Side-chain replacements in a nanobody against a Paenibacillus peptidase A2 domain-containing protein

The target was a peptidase A2 domain-containing protein from Paenibacillus.

Target sequence: MKLNMIYGLPFVDAVFSHRGKEITVSNVLIDTGSATTLLSAEIALELGLEPELTDTIQTMRGVGGKEFVYEKNLDKLTLDSASILEYTIQIGDMDYGIHINAIIGTDFLTNAKIVVDLSELEIYVKVK

Starting nanobody, numbered sequentially along the chain: EVQLVESGGGLVQAGGSLRLSCVASGIDVERRILAWYRQPPGNERDWVATITRKGTHYADSVKGRFTVSRDNAKNTLYLQMNSLEPEDTATYYCWDFRSNIWGQGTLVTVSS

The predicted pose of the binder on its target:
């Protein structure tokens, strides 16, 4: 899968699936500096991932200071040829001044065995 | 600091309409993800509606009957409730996603 370099940052498309709905999300940042995977609240609501009182809430530090995110169990996340079922993601407002719809962190990249090749500007699933 | 104050609750007959207000301070409602929740008597707090910068979202139980909106000049979130049913009886809460702050609630009672 080819990387789309925007402002020197690597973006891809990824597929988020929940309750029979499937959205191909553009402007997904590959971020090896993030330990967690984030989805914008806009897209989460379209998938039926609405906030609930029982949701785990955490504090994130961003460019605008501290903000709260909530955790949801997503039915499936697909990046390139890799899919992970029943995946815990964080939902945030993601109002960063740059158009980012989701962030894929090292949690997913390591679990899905993704290689990020910045020399060829691509990602792929490691074989063997 | 962030403060949310709901108002507009009361007693209304089934089939009637009511508009709730949530006046905000310490935030700008134009740029926030804001939601309405409700807690029916003896039950847990349920999601009703969310307004974001790009649109509005509703629970299936209120779609077509309820409308969430905001007035940026008054820094106020609204919930317009039409075709009210006894099952809509609840305390209604306003919530700011980013700060995780709740209002104190306003009671809506729908009689048959």
């Amino acid at each position: 899968m080819k990387l789309n370099m925007i402002y020197g940052l690597p973006f891809v498309d990824a597929v988020f699936s929940h309750r029979g709905k499937e959205i191909t999300v553009s402007n997904v940042l590959i971020d090896t500096g993030s330990a967690t995977t984030l989805l914008s609240a806009e897209i989460a609501l379209e998938l039926g991932l609405e906030p609930e009182l029982t949701d785990t809430i955490q504090t994130m530090r961003g460019v605008g200071g501290k903000e709260f995110v909530y955790e949801k169990n997503l039915d499936k996340l697909t990046l390139d040829s890799a899919s992970i079922l029943e995946y815990t993601i964080q939902i945030g407002d993601m109002d960063y001044g740059i158009h980012i719809n989701a962030i894929i962190g090292t949690d997913f990249l390591t679990n899905a065995k993704i290689v990020v090749d910045l020399s060829e500007l691509e990602i792929y699933v490691k074989v063997k | 600091e962030v403060q949310l104050v709901e108002s507009g609750g009361g007693l209304v007959q089934a089939g009637g309409s009511l508009r709730l207000s949530c006046v905000a301070s310490g935030i700008d409602v134009e740029r926030r993800i804001l939601a309405w929740y409700r807690q029916p008597p003896g039950n847990e707090r349920d999601w009703v509606a969310t307004i974001t910068r790009k649109g509005t979202h509703y629970a299936d139980s209120v779609k077509g009957r309820f409308t969430v909106s905001r007035d940026n000049a008054k820094n106020t979130l609204y919930l317009q409730m039409n075709s009210l049913e006894p099952e809509d009886t609840a305390t209604y809460y306003c919530w700011d996603f980013r700060s995780n702050i709740w209002g104190q609630g306003t009671l809506v009672t729908v009689s048959s």

All structures and effects on binding described here came from computation rather than measurement.

Trial 1 introduced R31→N/R98→A into the starting nanobody, the first parent. R31 in CDR1 had grazed target D95, and R98 in CDR3 had formed a backbone-to-backbone hydrogen bond with target F68. The variant ranked lower. N31 made no lasting contact, and A98 only brushed F68. Losing two positive charges beside an acidic surface may have contributed.

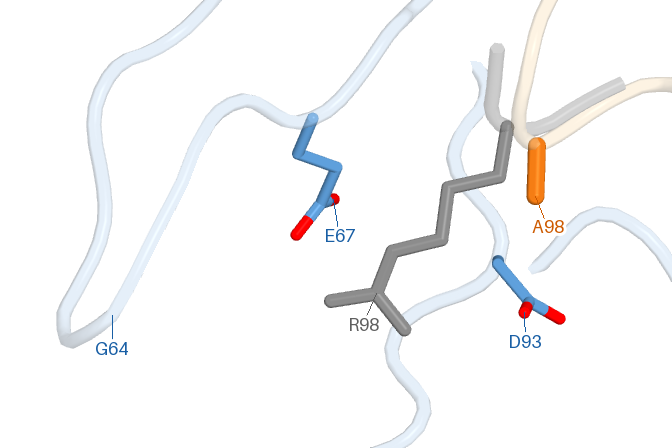
R98→A is shown with target G64, E67 and D93, with the old side chain in gray, the new one in orange and target residues in blue. Only one of the repeated predictions is pictured each time, with dashes for its possible hydrogen bonds; the text follows the consensus of the predictions, so the two can differ.

Trial 2 tested T52→L/N100→F. T52 in CDR2 had packed against and hydrogen-bonded to target E42, while N100 in CDR3 had rested on target F68. Predicted binding was far weaker, and the variant could not be placed reliably on the target. Leucine lacks a hydroxyl to offer E42, a plausible cost, although the bulkier F100 could also have been responsible.

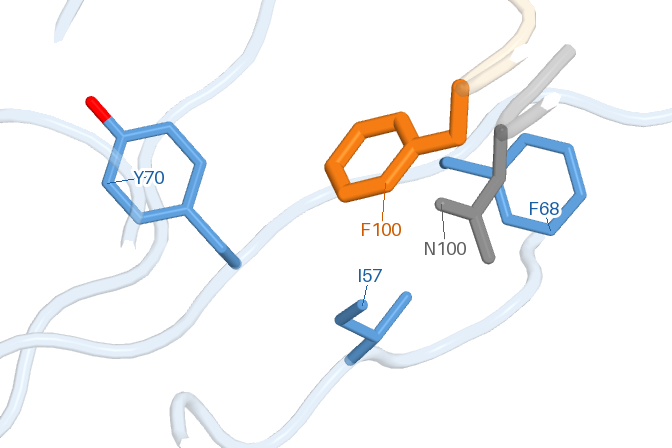
N100→F is shown with target I57, F68 and Y70.

Trial 3 made R31→H/I33→N in CDR1, where R31 had lightly touched target D95 and I33 had packed against target D93. This design ranked far lower. Its binding geometry was uncertain, but reduced positive charge and the loss of a nonpolar packing surface were both possible causes.

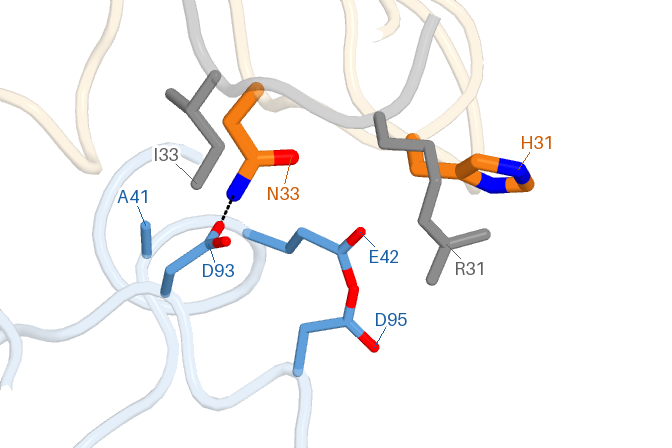
I33→N and R31→H appear beside target A41, E42, D93 and D95.

Trial 4 combined R31→F/K54→H/F97→T/R98→K. R31 had skimmed target D95, and K54 in CDR2 had leaned on target E42. In CDR3, F97 had packed against target Y70, G92 and D93, and R98 had bonded to the backbone of target F68. The modelled interaction became much weaker, with no dependable arrangement of the complex. Threonine may have been too small and polar for position 97, but its effect was not isolated.

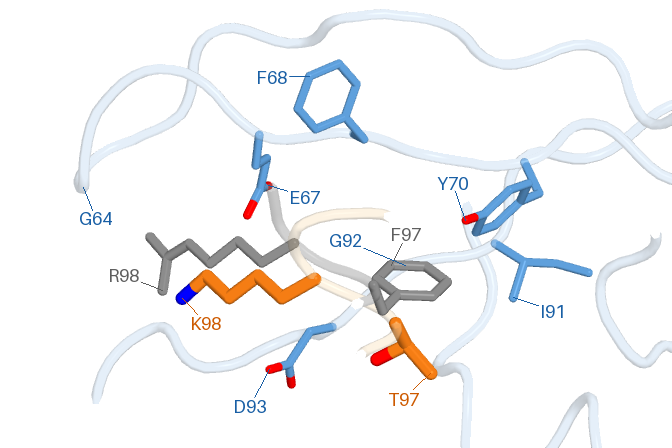
F97→T and R98→K are drawn with target G64, E67, F68, Y70, I91, G92 and D93.

Trial 5, F97→Y/R98→Y, changed the residue lying against target Y70, G92 and D93 and its neighbour, the backbone partner of target F68. The variant was predicted to bind far more weakly, and its orientation was unresolved. A hydroxyl in a largely nonpolar site, or the loss of arginine's charge, might have accounted for this.

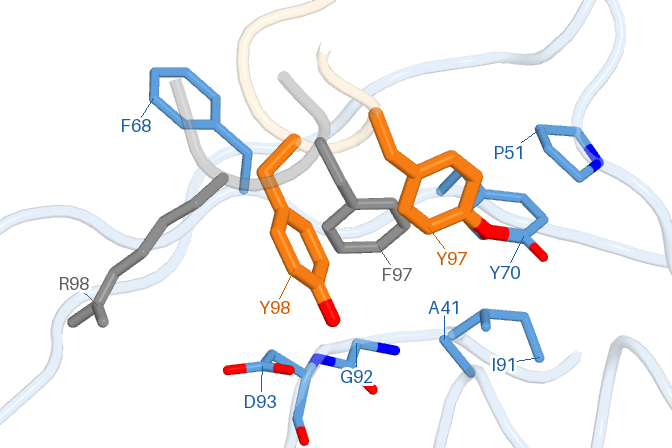
F97→Y and R98→Y are shown with target A41, P51, F68, Y70, I91, G92 and D93.

Trial 6 introduced T50→S/G55→Q/H57→F/F97→L. In CDR2, T50 and H57 had packed against L45 on a target helix, and G55 had just reached target E42. F97 had contacted target Y70, G92 and D93. The design ranked higher and became the parent.

Q55 hydrogen-bonded to target E42 and E46, F57 covered both L45 and E46, and S50 and L97 kept their predecessors' contacts. Binder I33 gained packing against target A41 and a backbone hydrogen bond to target D93, although binder D96 now lay near the like charge of D93. Fuller engagement of the helix probably helped, but no single replacement could be credited.

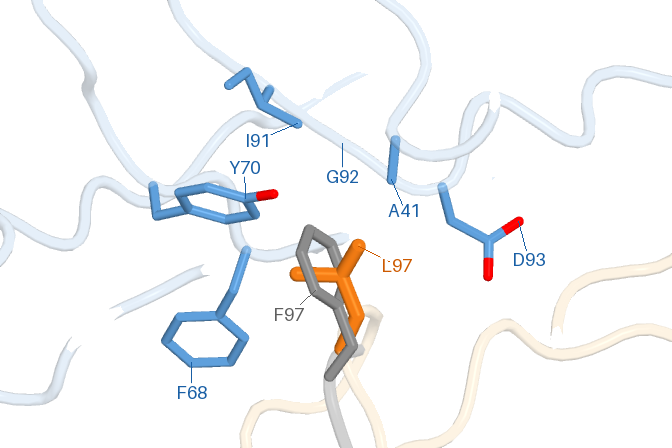
F97→L is shown among target A41, F68, Y70, I91, G92 and D93.

Trial 7 applied R32→N/F57→V/L97→N/N100→Y to the new parent. R32 in CDR1 had grazed target D93, and F57 had covered target L45 and E46. L97 had met target Y70, G92 and D93, and N100 had touched target F68. The result ranked far lower and gave no trustworthy complex. Shrinking residue 57 while making residue 97 polar may have undermined two nonpolar patches at once.

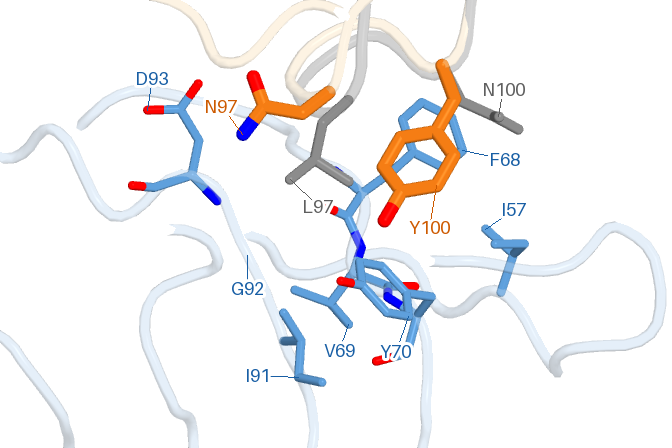
L97→N and N100→Y, overlaid on the parent's pose, appear with target I57, F68, V69, Y70, I91, G92 and D93.

Trial 8 tested I33→V/L97→I/S99→N/N100→I. I33 had contacted target A41 and D93, and L97 target Y70, G92 and D93. Target F68 had met S99 faintly and N100 more fully. Predicted binding fell sharply, and no contacts could be assigned with confidence. Isoleucine branches closer to the backbone than leucine and may have fitted position 97 poorly, though the other replacements could not be excluded.

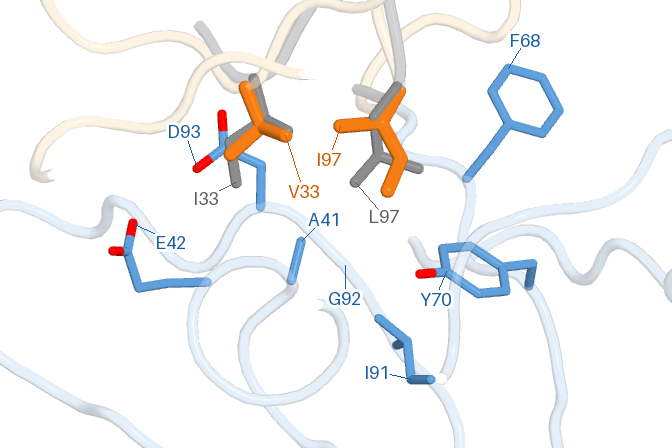
L97→I and I33→V are drawn with target A41, E42, F68, Y70, I91, G92 and D93.

Trial 9 made R32→S/S50→G/T52→D/F57→K. R32 had brushed target D93, S50 and F57 had packed against target L45, with F57 also reaching E46, and T52 had hydrogen-bonded to target E42. The modelled interaction weakened greatly, leaving the nanobody's placement in doubt. Aspartate would be expected to repel E42, while glycine and lysine probably covered L45 less well.

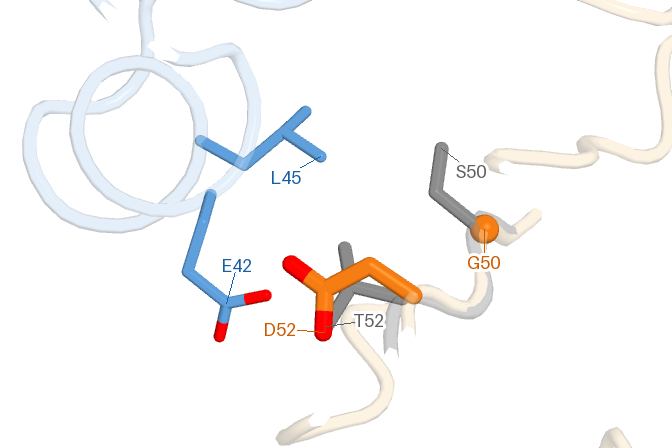
T52→D and S50→G, overlaid on the parent's pose, appear with target E42 and L45.

Trial 10 was the single replacement S99→Y, at a CDR3 position in marginal contact with target F68. The ranking was essentially unchanged, and the parent was retained. Y99 only skimmed target K66 and F68. Binder R98 gained packing against target E67 and salt bridges to D93 and D95, but lost its hydrogen bond to the D95 backbone. Target D93 also lost its backbone hydrogen bond with binder I33 and its proximity to binder D96. These shifts may have cancelled out.

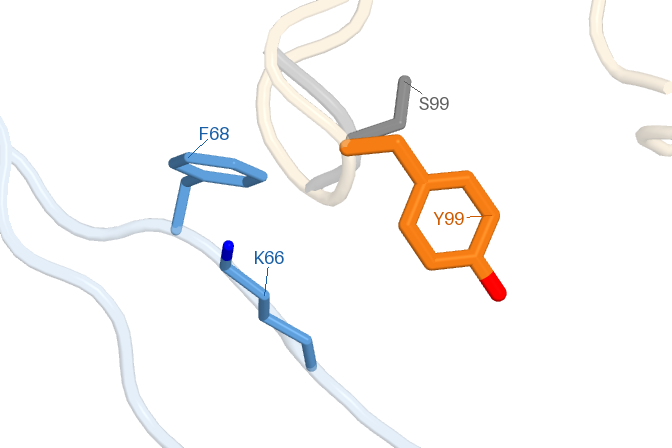
S99→Y is shown with target K66 and F68.

Trial 11 tested L97→Y alone, replacing the leucine that lay against target Y70, G92 and D93. The variant was predicted to bind more weakly. Y97 packed against target A41, P51, Y70, I91 and G92 and hydrogen-bonded to the I91 backbone, while binder R98 gained a salt bridge to target E67. However, the backbone hydrogen bonds linking binder I33 to target D93 and binder R98 to target D95 disappeared. The larger ring may have displaced neighbouring interactions, at a cost that neither its new contacts nor the separation of binder D96 from D93 repaid.

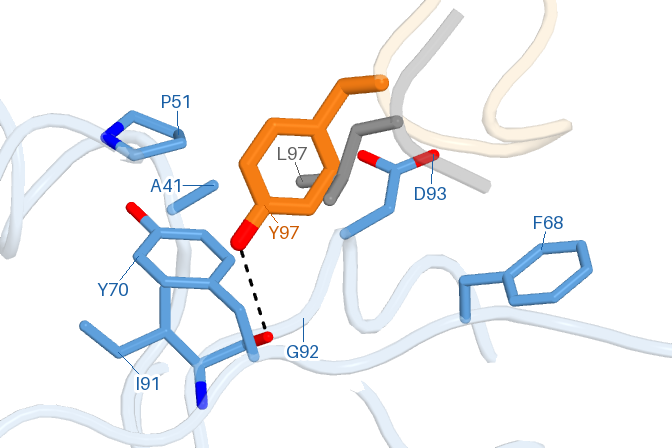
L97→Y is shown among target A41, P51, F68, Y70, I91, G92 and D93.

Trial 12 combined S50→H/T52→I/K54→E/N100→G. S50 had touched target L45, T52 and K54 had engaged target E42, and N100 had rested on target F68. The design ranked far below the parent, with no well-defined binding mode. Removing the hydroxyl that bonded to E42 while placing a negative charge nearby was one likely contributor.

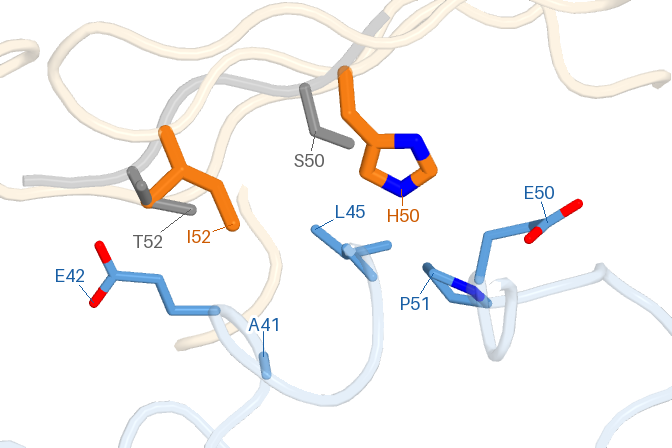
T52→I and S50→H appear beside target A41, E42, L45, E50 and P51.

Trial 13 introduced I33→L/R53→M/F57→L/R98→G. I33 had contacted target A41 and D93, and R53 in CDR2 had formed a salt bridge with target D95. F57 had covered target L45 and E46, and R98 had engaged target F68, D93 and D95. The modelled interaction got weaker.

L33 packed against target A41, L45 and P51, and M53 made a backbone hydrogen bond to target E42 in place of the salt bridge. L57 shifted to target E50, and binder Q55 lost its bond to E46. G98 kept only the backbone bond to F68, which needs no side chain. Reduced charge pairing and a looser hold on the helix probably outweighed the gains.

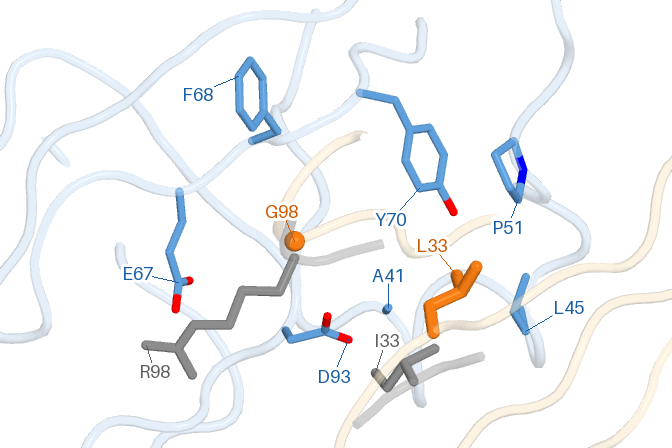
I33→L and R98→G are drawn with target A41, L45, P51, E67, F68, Y70 and D93.

Trial 14 made E30→S/I33→V in CDR1. E30 had made no persistent target contact, whereas I33 had packed against target A41 and D93 and formed a backbone hydrogen bond to D93. The variant was predicted to bind far more tightly and became the parent.

S30 also stayed clear of the target, and V33 preserved the isoleucine's contacts. Binder Y37 gained packing against target P51, and binder R98 exchanged its bond to the target D95 backbone for salt bridges to D93 and D95. Those bridges had brought no net benefit in trial 10, so the contacts did not readily explain the gain. Removing a negative charge near an acidic target may have helped, as might the smaller valine, but the two were not separated.

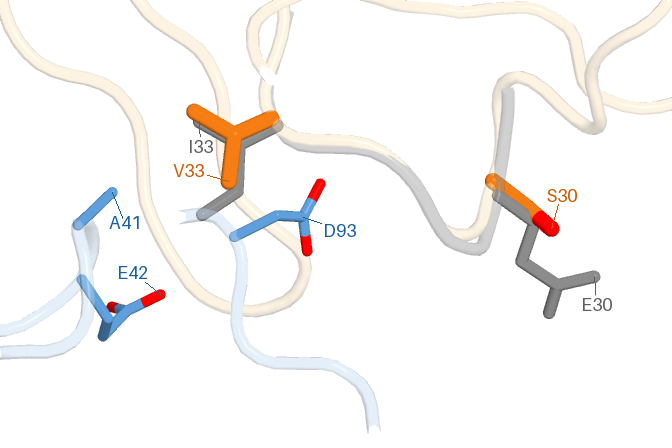
I33→V and E30→S are shown with target A41, E42 and D93.

Trial 15 tested S50→P, at a CDR2 residue that had packed against target L45. It ranked higher, and the replacement was carried forward. P50 still met L45, while binder R98 gave up its salt bridges and regained its bond to the target D95 backbone. Proline's nonpolar ring may have suited L45 better than a hydroxyl, or it may have stiffened the start of CDR2.

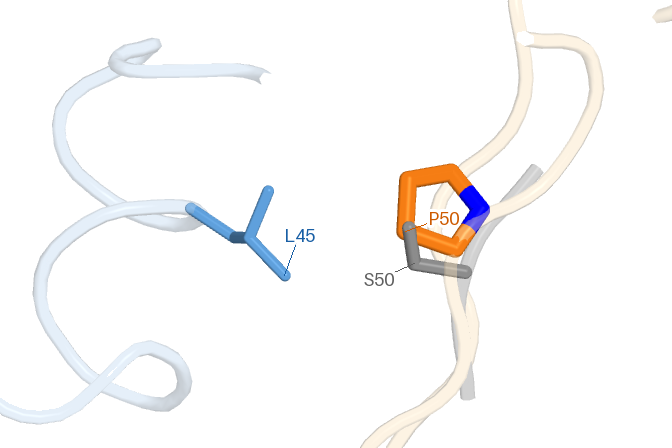
S50→P is shown beside target L45.

Trial 16 introduced F57→M/R98→N. F57 had lain across target L45 and E46, and R98 had packed against target D93 and bonded to the backbones of F68 and D95. Predicted binding was much weaker. M57 touched target L45 and E50, and binder Q55 lost its bond to E46 while gaining one to the target E42 backbone. N98 retained the F68 and D93 contacts but not the bond to D95. As in trial 13, the aromatic ring and the positive charge were removed together, so either loss could have mattered.

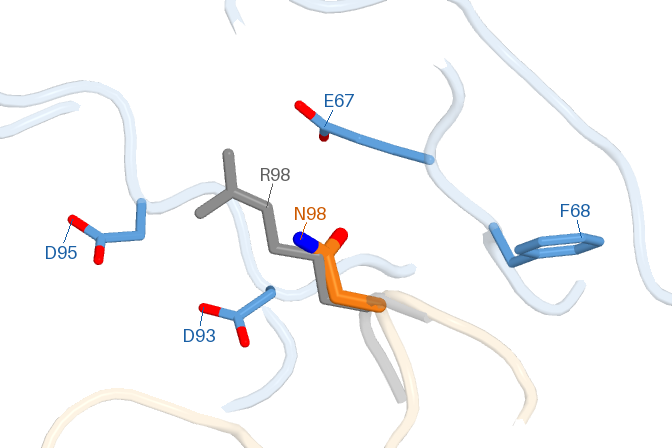
R98→N is drawn with target E67, F68, D93 and D95.

The best design was that of trial 15, which ranked far higher than the starting nanobody and had a confidently predicted interface. Relative to the start, it carried E30→S/I33→V/T50→P/G55→Q/H57→F/F97→L.

Final sequence: EVQLVESGGGLVQAGGSLRLSCVASGIDVSRRVLAWYRQPPGNERDWVAPITRKQTFYADSVKGRFTVSRDNAKNTLYLQMNSLEPEDTATYYCWDLRSNIWGQGTLVTVSS

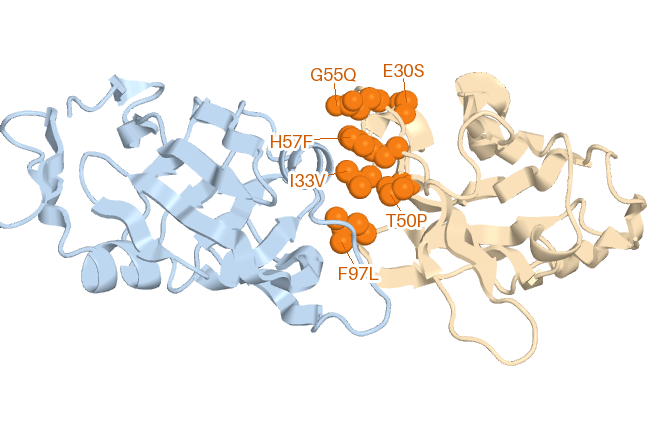
The whole final complex is shown with the target in pale blue, the binder in pale orange and side chains that differ from the start as orange spheres.

Overall, the predictions favored a binder that covered the target's nonpolar patches and offered hydrogen-bond donors or positive charges to the surrounding acids. At the target helix, this meant proline at binder position 50 and phenylalanine at 57 against L45, with T52, K54 and Q55 meeting target E42 and Q55 also reaching E46. Near target A41, Y70 and G92 to D95, the preferred combination was aliphatic V33 and L97, arginines at 31, 53 and 98, and a neutral serine at 30. Binder R98 and N100 held target F68. Framework residues Y37, R45, W47 and W102, together with W95 in CDR3, contacted the target loop from E50 to L53 and were never varied.

The predictions disfavored tyrosine at binder position 97 despite its wider contacts, and were indifferent to it at 99. Every variant that replaced T52, F57, R98 or N100 ranked lower, as did those that placed an acid beside target E42 or a small polar residue at 97. Because these changes always came with others, they marked replacements to treat with caution rather than individually established penalties.